Substitutions in a nanobody against a bacterial plasmid stabilization protein

The target, a bacterial plasmid stabilization protein or possibly one domain of it, has the sequence: MVEIIYKPSFIDKYNGLEKDLQAEVLEKIELFKNPRNHRHLKVHKLHGRLRGRYSFSINYKYRIVFSYISKNQVRLLSIGDHDVYK

The starting binder is a nanobody with the sequence: QVQLVESGGGLVQPGRSLRLSCAASGYTISKDLMAWYRQAPGKQRELVASINNNGLTFYADSVKGRFTISRDNGKNTVYLQMNSLKPEDTAVYYCNVPFRDYWGQGTQVTVSS

Predicted complex (target, then binder):
């Protein structure tokens, strides 16, 4: 299972989301903890400005940006739509 | 040592009510998002309700209007009032601090005639 560390900036982003999206975030984080779900969540490496970071899908529009601390430990950094990549 | 201890589960008839409690020790929950999840046999664990530190609540569609989450920060405790219980509410109910990943052991709720 993947251990998750939450950056304060991630929590602040979460708190600004609409309720239904907040619920989706919590549900997808639970799925993300099991690596067998990573393909379904479209986990992939990011490029450009976010080089060295990864993301996974919340829904068709929103993603979570994260980084690995170790093989089984990640830090959640931010939530956003296409703008999170800019 | 952080512990979340759920209580108040049991066997009840449809249409009845139960109140679940989640007492936290070793950690003060007053500044945290708190949540109730449930898991029925053979199903994924699902979010039931949440309450943030300012008292803003969320409910899953399946429980909206029947369940109420509340918190008493003076008692370091979160509650789930479950009214008009249905057989489909049968599950183990878990208290959780999502952004600390603290979980209780769960309490069984069984709704059956």
């Amino acid at each position: 299972m993947v251990e998750i560390i939450y950056k304060p900036s991630f929590i602040d982003k979460y708190n600004g989301l609409e309720k239904d999206l907040q619920a989706e975030v919590l549900e997808k984080i639970e799925l993300f903890k099991n690596p067998r779900n990573h393909r379904h969540l479209k986990v992939h490496k990011l490029h450009g400005r976010l080089r060295g970071r990864y993301s996974f899908s919340i829904n068709y529009k929103y993603r979570i940006v994260f980084s690995y601390i170790s093989k089984n430990q990640v830090r959640l950094l931010s939530i956003g739509d296409h703008d999170v990549y800019k | 040592q952080v512990q979340l201890v759920e209580s108040g589960g049991g066997l009840v008839q449809p249409g009845r009510s139960l109140r679940l409690s989640c007492a936290a020790s070793g950690y003060t929950i007053s500044k945290d998002l708190m949540a109730w999840y449930r898991q029925a046999p053979g199903k994924q664990r699902e979010l039931v309700a949440s309450i943030n530190n300012n008292g803003l609540t969320f409910y899953a569609d399946s429980v909206k209007g029947r369940f109420t989450i509340s918190r008493d920060n003076g008692k370091n405790t979160v509650y789930l009032q479950m009214n008009s219980l249905k057989p489909e509410d049968t599950a183990v109910y878990y208290c959780n601090v999502p952004f600390r990943d603290y979980w209780g052991q769960g309490t069984q709720v069984t709704v059956s005639s």

The site is a largely helical face of the target, with Tyr6 contributed by a strand. In the starting model, the binder's CDR3 residue Phe99 lies against target Tyr6, Ile11, Tyr14 and Leu26, and its CDR1 residue Leu33 shares the last two. CDR2 reaches target Lys19 and Ala23, and the framework covers Ala23, Leu26 and Glu30. Binder Arg45 forms a salt bridge with target Glu30, while binder Asp101 pairs with target Lys33 but also sits near the like charge of Glu30. Numbering runs sequentially along each chain and follows no antibody scheme.

All structures and binding outcomes here are computational estimates, and none has been measured. Each design makes its substitutions in the binder and is compared with the incumbent, the best design so far.

The first design makes Phe99→Tyr in CDR3, and computed binding falls sharply. Phenylalanine lies among target Tyr6, Ile11, Tyr14 and Leu26, whereas the tyrosine variant has no reliable pose. The only addition is a hydroxyl, so the likely trouble is a polar tip in a hydrophobic pocket that offers it no suitable partner.

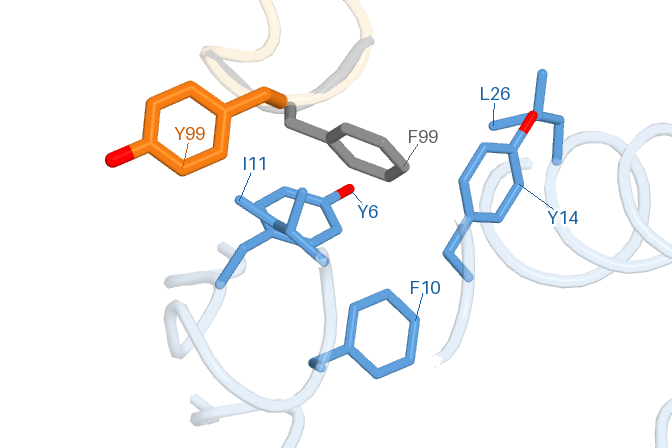
Phe99→Tyr laid onto the earlier pose near target Tyr6, Phe10, Ile11, Tyr14 and Leu26, with the old side chain gray, the new one orange and target residues blue. Only one of the repeated predictions is pictured each time, with dashes for its possible hydrogen bonds; the text goes by what most predictions agree on, which may be fewer bonds.

Phe99→Asp ranks far worse than the incumbent. The ring that met four target side chains is gone, and the model cannot place the binder with confidence. Aspartate would leave much of the pocket empty and bury a charge, both usually costly.

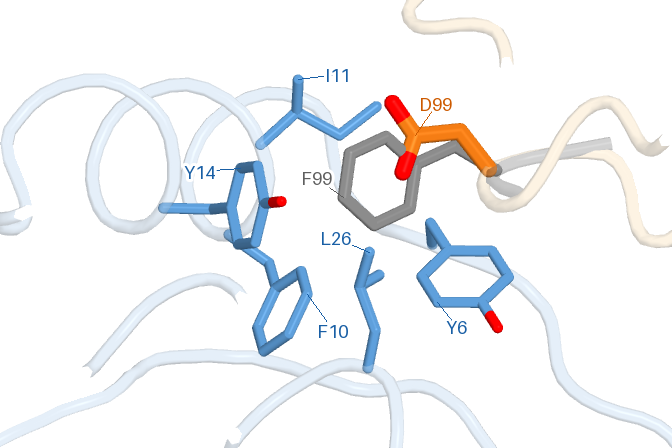
Phe99→Asp laid onto the earlier pose, with target Tyr6, Phe10, Ile11, Tyr14 and Leu26.

In CDR1, Leu33→Tyr gives a much poorer predicted binder. Leucine rests on target Tyr14 and Leu26, and with tyrosine no dependable complex emerges. The extra length, the hydroxyl or both may be hard to accommodate against this nonpolar surface.

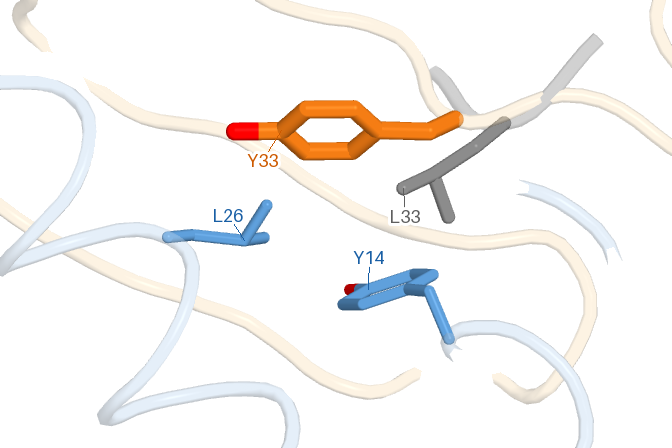
Leu33→Tyr beside target Tyr14 and Leu26.

Thr57→Ala, in CDR2, leaves computed binding about where it was. Threonine makes a backbone hydrogen bond to target Lys19, while alanine only grazes that residue. Neither the bond nor the threonine side chain seems to count for much, and the starting design remains the incumbent.

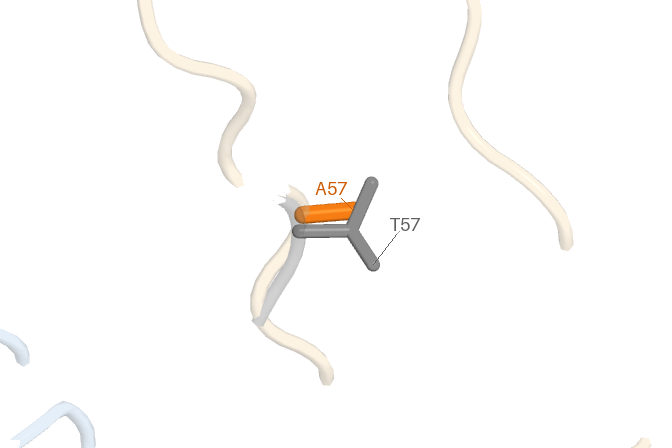
Thr57→Ala, with no target residue near enough to be drawn.

With Phe99→Ile, the design ranks far worse. Phenylalanine's packing in the pocket gives way to an uncertain pose. Isoleucine is fully nonpolar, so hydrophobicity alone appears insufficient: a short, branched side chain probably cannot stand in for a broad ring.

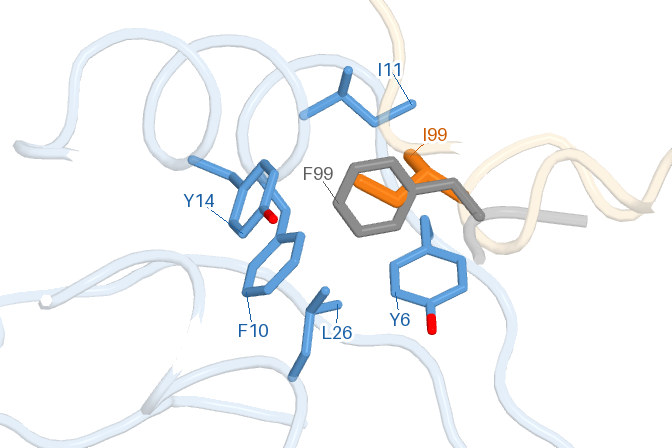
Phe99→Ile among target Tyr6, Phe10, Ile11, Tyr14 and Leu26.

The next design combines Pro98→Tyr and Phe99→Trp in CDR3, and computed binding goes up. Proline made only glancing contact with target Tyr6 and Leu26; tyrosine packs against both and hydrogen-bonds to Glu30. Tryptophan keeps target Tyr6, Ile11 and Tyr14, gives up Leu26 and reaches Phe10.

The pose shifts as well. Framework Tyr37 gains hydrogen bonds to target Glu30 and Lys33, framework Leu47 moves from target Ala23 and Leu26 to Glu30, and binder Asp101 is no longer close to that glutamate. Fuller packing and better polar pairing could both contribute, and this design cannot divide the credit between its substitutions. It becomes the incumbent, carrying both forward.

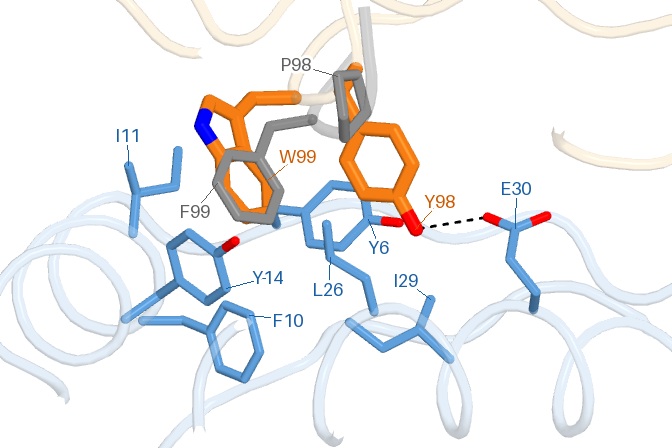
Pro98→Tyr and Phe99→Trp with target Tyr6, Phe10, Ile11, Tyr14, Leu26, Ile29 and Glu30.

Phe58→Trp in CDR2, together with Trp99→Tyr, ranks far worse than this incumbent. Where Phe58 only brushed target Ala23, tryptophan covers Ala23, Leu26 and Glu27. Tyr99, however, retains just target Tyr6 and Ile11, losing Phe10 and Tyr14, and binder Leu33 comes off target Leu26. The poorer filling of the pocket is a plausible cause, though the effects of the two substitutions are entangled.

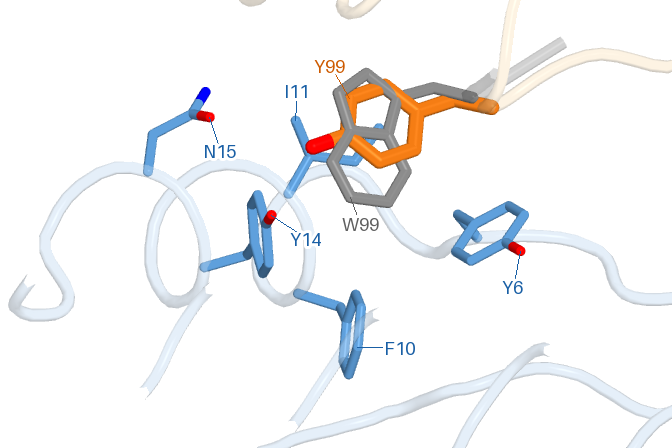
Trp99→Tyr with target Tyr6, Phe10, Ile11, Tyr14 and Asn15.

Pairing Ser50→Leu in CDR2 with Trp99→Ile sends computed binding steeply down. Serine was at the edge of target Leu26 and tryptophan filled the pocket, but the variant yields no trustworthy pose. Isoleucine at 99 has already fared badly alone, so little can be concluded about leucine at 50.

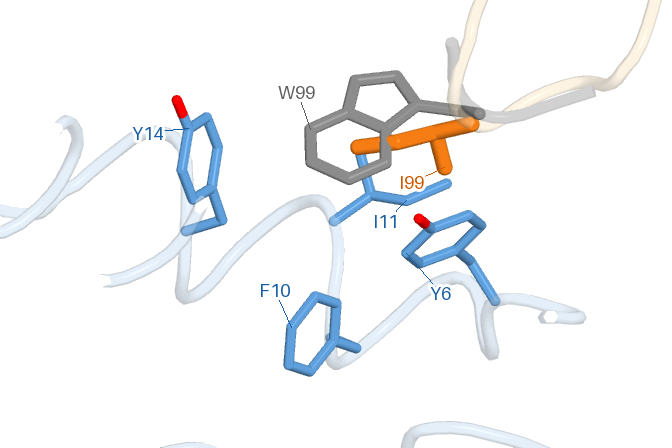
Trp99→Ile with target Tyr6, Phe10, Ile11 and Tyr14.

A design with Phe58→Ile and Trp99→Met is a much poorer predicted binder. Ile58 packs against target Leu26, and methionine touches the same four target residues as tryptophan. The binder even gains a hydrogen bond from Asn54 to target Gln22, and packing of Leu56 on target Gln22 and Ala23. These contacts do not explain the drop. Possibly a thin, flexible chain can reach the pocket walls without filling the space as a rigid ring does.

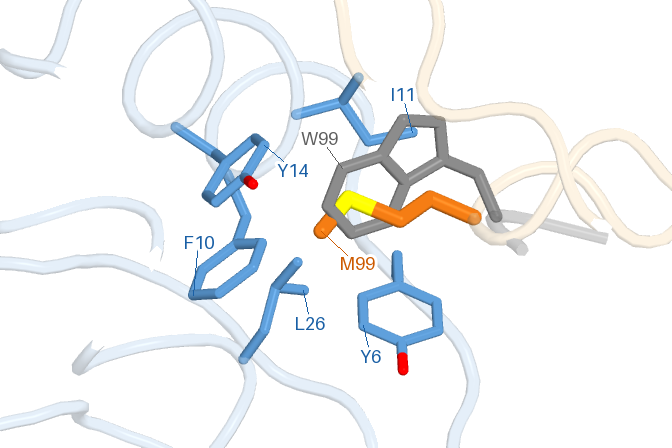
Trp99→Met with target Tyr6, Phe10, Ile11, Tyr14 and Leu26.

Tyr98→Asn on its own ranks far worse. Tyrosine packs on target Tyr6 and Leu26 and bonds to Glu30; asparagine keeps no consistent contact, and the binder takes a different pose. Although asparagine can hydrogen-bond, it presumably lacks the reach and the nonpolar surface needed here. This isolates Tyr98 as an important part of the incumbent's modelled interface.

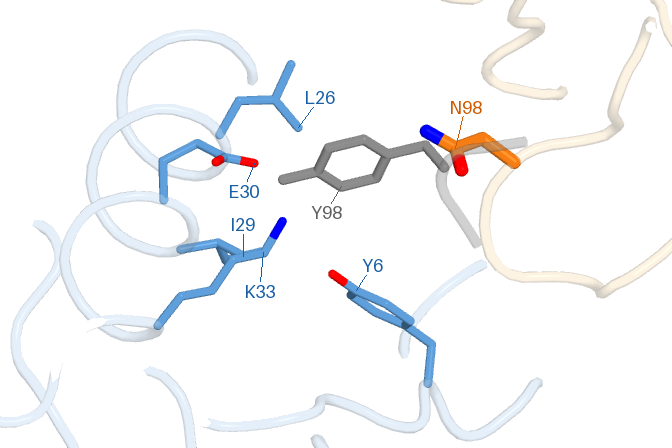
Tyr98→Asn with target Tyr6, Leu26, Ile29, Glu30 and Lys33.

Computed binding drops a long way when Leu33→Gly is combined with Ser50→Gln. In the incumbent, Leu33 rests on target Leu26 and Ser50 just reaches it; the variant cannot be positioned reliably. Glycine removes a hydrophobic side chain and glutamine brings a larger polar one toward the same patch, so either could be responsible.

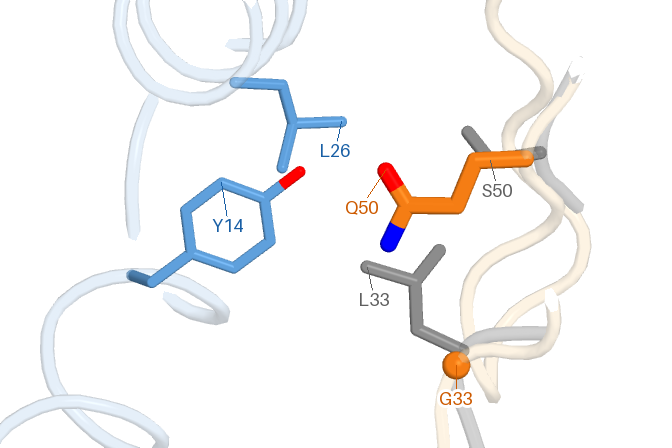
Leu33→Gly and Ser50→Gln near target Tyr14 and Leu26.

Trp99→Tyr, now made alone, ranks far worse than the incumbent. Tyrosine still meets target Tyr6, Ile11 and Tyr14 but loses Phe10. This substitution is therefore enough for a large loss without any change at 58. The likely reasons are a smaller ring and the hydroxyl that also seemed unwelcome in the starting design.

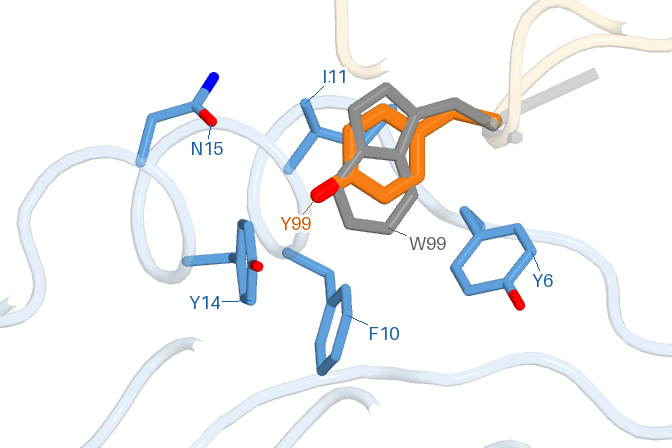
Trp99→Tyr with target Tyr6, Phe10, Ile11, Tyr14 and Asn15.

Phe58→Ile by itself gives a better predicted binder. Phenylalanine scarcely reached target Ala23, whereas isoleucine packs against both Gln22 and Ala23. A compact, branched side chain may settle more closely on this stretch of helix than a ring. The result also points to Met99 as the liability in the earlier design containing Ile58. This design becomes the incumbent, with Ile58, Tyr98 and Trp99.

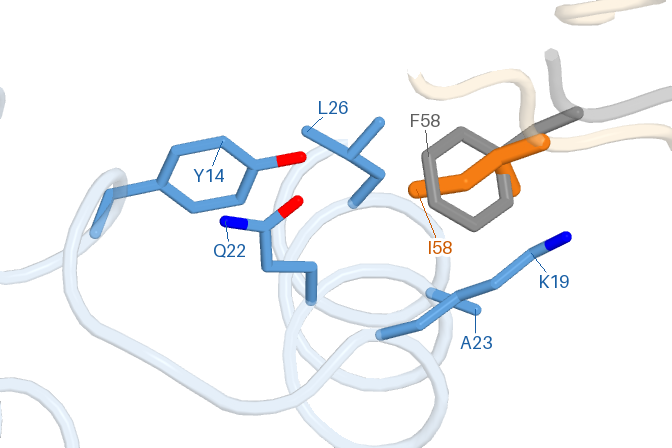
Phe58→Ile with target Tyr14, Lys19, Gln22, Ala23 and Leu26.

Ile58→Tyr with Tyr98→Ile takes computed binding far down. Tyr58 keeps target Ala23 but loses Gln22, and Ile98 keeps Leu26 but loses Tyr6 and the hydrogen bond to Glu30. The pose shifts, binder Tyr37 loses its bonds to target Glu30 and Lys33, and binder Leu47 leaves Glu30. That fits the idea that Tyr98 helps hold the framework in register, although the change at 58 may share the blame.

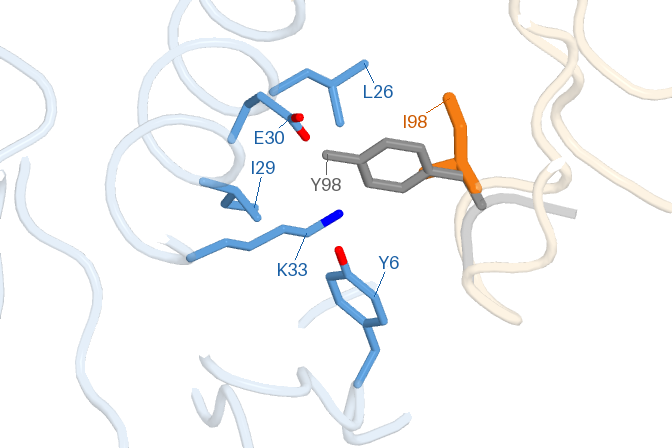
Tyr98→Ile with target Tyr6, Leu26, Ile29, Glu30 and Lys33.

Leu33→Phe ranks about level with the incumbent. The ring packs on target Tyr14 and Leu26, as leucine does. Binder Asn52 gains hydrogen bonds to target Tyr14 and Gln22 and binder Asn53 meets target Asn15, while Ile58 loses target Gln22. There is evidently room for a ring, which suggests that tyrosine's hydroxyl was the earlier problem, though that was in a different background. Leu33 stays.

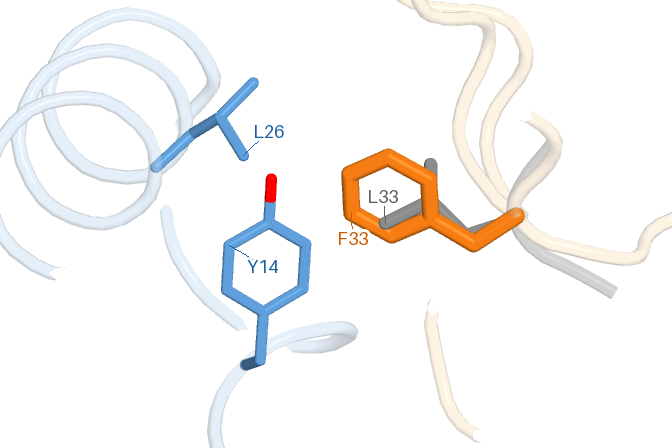
Leu33→Phe beside target Tyr14 and Leu26.

With Leu56→Thr in CDR2, computed binding rises. Both side chains pack against target Lys19, and the new contact is elsewhere, a hydrogen bond from binder Asn52 to target Asn15. A smaller, more polar residue may suit the charged edge of the site and let the loop settle differently, but the link is indirect. Thr56 is carried forward in the new incumbent.

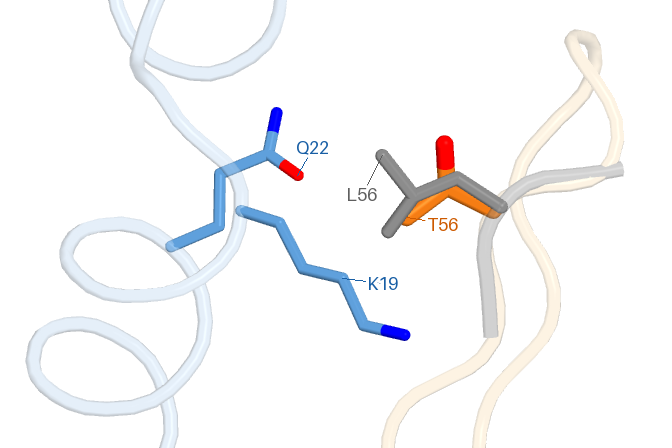
Leu56→Thr near target Lys19 and Gln22.

Leu33→Val makes a poorer predicted binder. Valine keeps target Tyr14 but no longer reaches Leu26. Binder Leu47 also loses target Leu26, which Ile58 picks up; Asn52 switches from target Asn15 to Gln22, and Thr57 loses its backbone bond to target Lys19. Valine seems too short to span the two residues that leucine and phenylalanine can both cover.

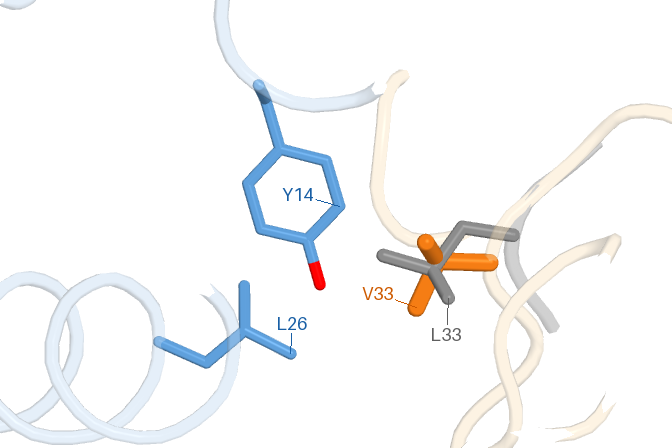
Leu33→Val beside target Tyr14 and Leu26.

Trp99→Tyr, made in the incumbent that now has Thr56 and Ile58, ranks far worse. Tyrosine holds target Tyr6 and Ile11 but loses Phe10 and Tyr14, and a new contact between binder Ile58 and target Leu26 does not compensate. The improvements in CDR2 apparently leave the demands of the pocket unchanged.

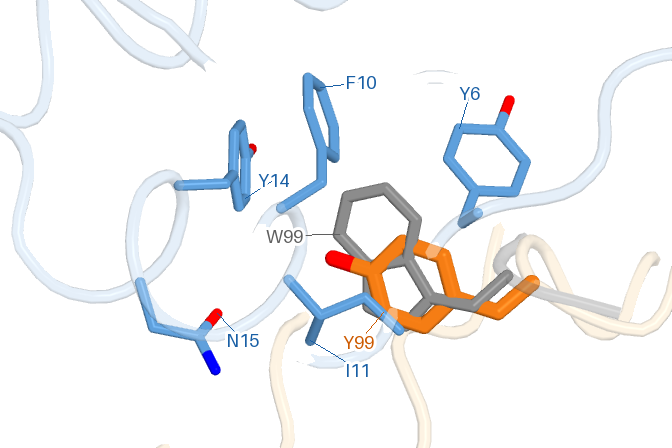
Trp99→Tyr with target Tyr6, Phe10, Ile11, Tyr14 and Asn15.

Combining Ile58→Tyr with Trp99→Phe lowers computed binding. Tyr58 trades target Gln22 for Leu26 and Glu27 while keeping Ala23, Phe99 retains target Tyr6, Ile11 and Tyr14 without Phe10, and binder Thr57 loses its backbone bond to target Lys19. The decline is milder than with tyrosine at 99, consistent with a pocket that prefers a ring without a hydroxyl, but it cannot be assigned to either substitution alone.

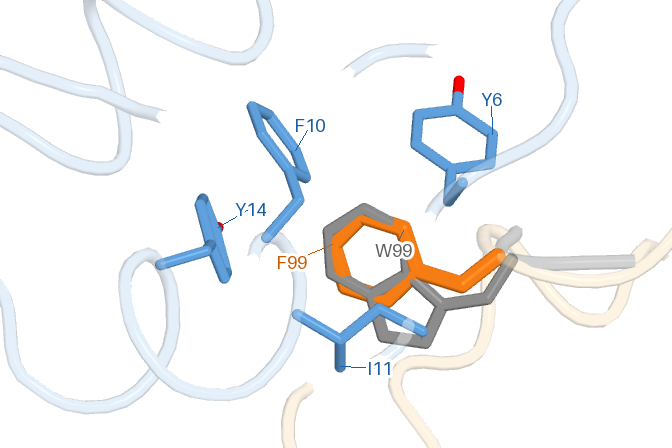
Trp99→Phe with target Tyr6, Phe10, Ile11 and Tyr14.

The best design overall carries Leu56→Thr, Phe58→Ile, Pro98→Tyr and Phe99→Trp. It ranks far better than the start, and its interface is predicted with confidence. Its sequence is: QVQLVESGGGLVQPGRSLRLSCAASGYTISKDLMAWYRQAPGKQRELVASINNNGTTIYADSVKGRFTISRDNGKNTVYLQMNSLKPEDTAVYYCNVYWRDYWGQGTQVTVSS

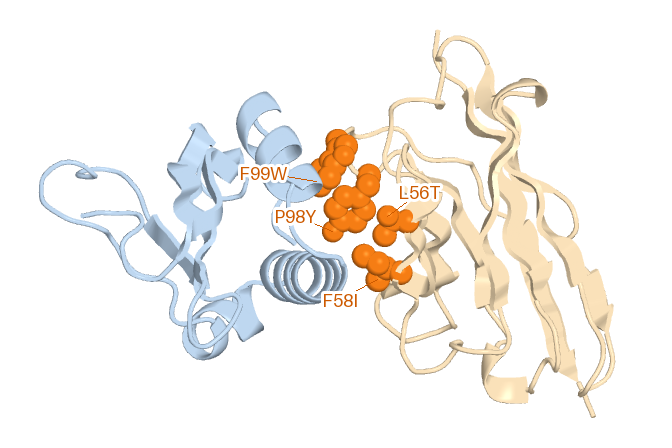
The whole final complex, with the target pale blue, the binder pale orange and the side chains that differ from the start as orange spheres.

On this target, the predictions favor an interface built around two aromatic residues in CDR3. Binder position 99 does best with tryptophan, set among target Tyr6, Phe10, Ile11 and Tyr14; phenylalanine supports a pose, while every design with tyrosine, aspartate, isoleucine or methionine there ranks far worse. Position 98 favors tyrosine, whose ring covers target Tyr6 and Leu26 while it hydrogen-bonds to Glu30. Beside them, framework Tyr37 bonds to target Glu30 and Lys33, and framework Leu47 packs on target Leu26 and Glu30, though neither position was varied.

Around that core, the predictions favor leucine or phenylalanine at binder position 33, nonpolar and long enough to span target Tyr14 and Leu26. In CDR2 they prefer compact side chains, with isoleucine at 58 against target Gln22 and Ala23 and threonine at 56 beside Lys19, while position 57 tolerates alanine. Binder Asp101 ends up near the like charge of target Glu3, with an untested effect. The things to avoid are a hydroxyl-tipped ring at 33 or 99, a charge or an aliphatic chain in the pocket at 99, and shorter side chains at 33 or 98. Extra contacts at the rim do not make up for a poorly filled pocket in these predictions.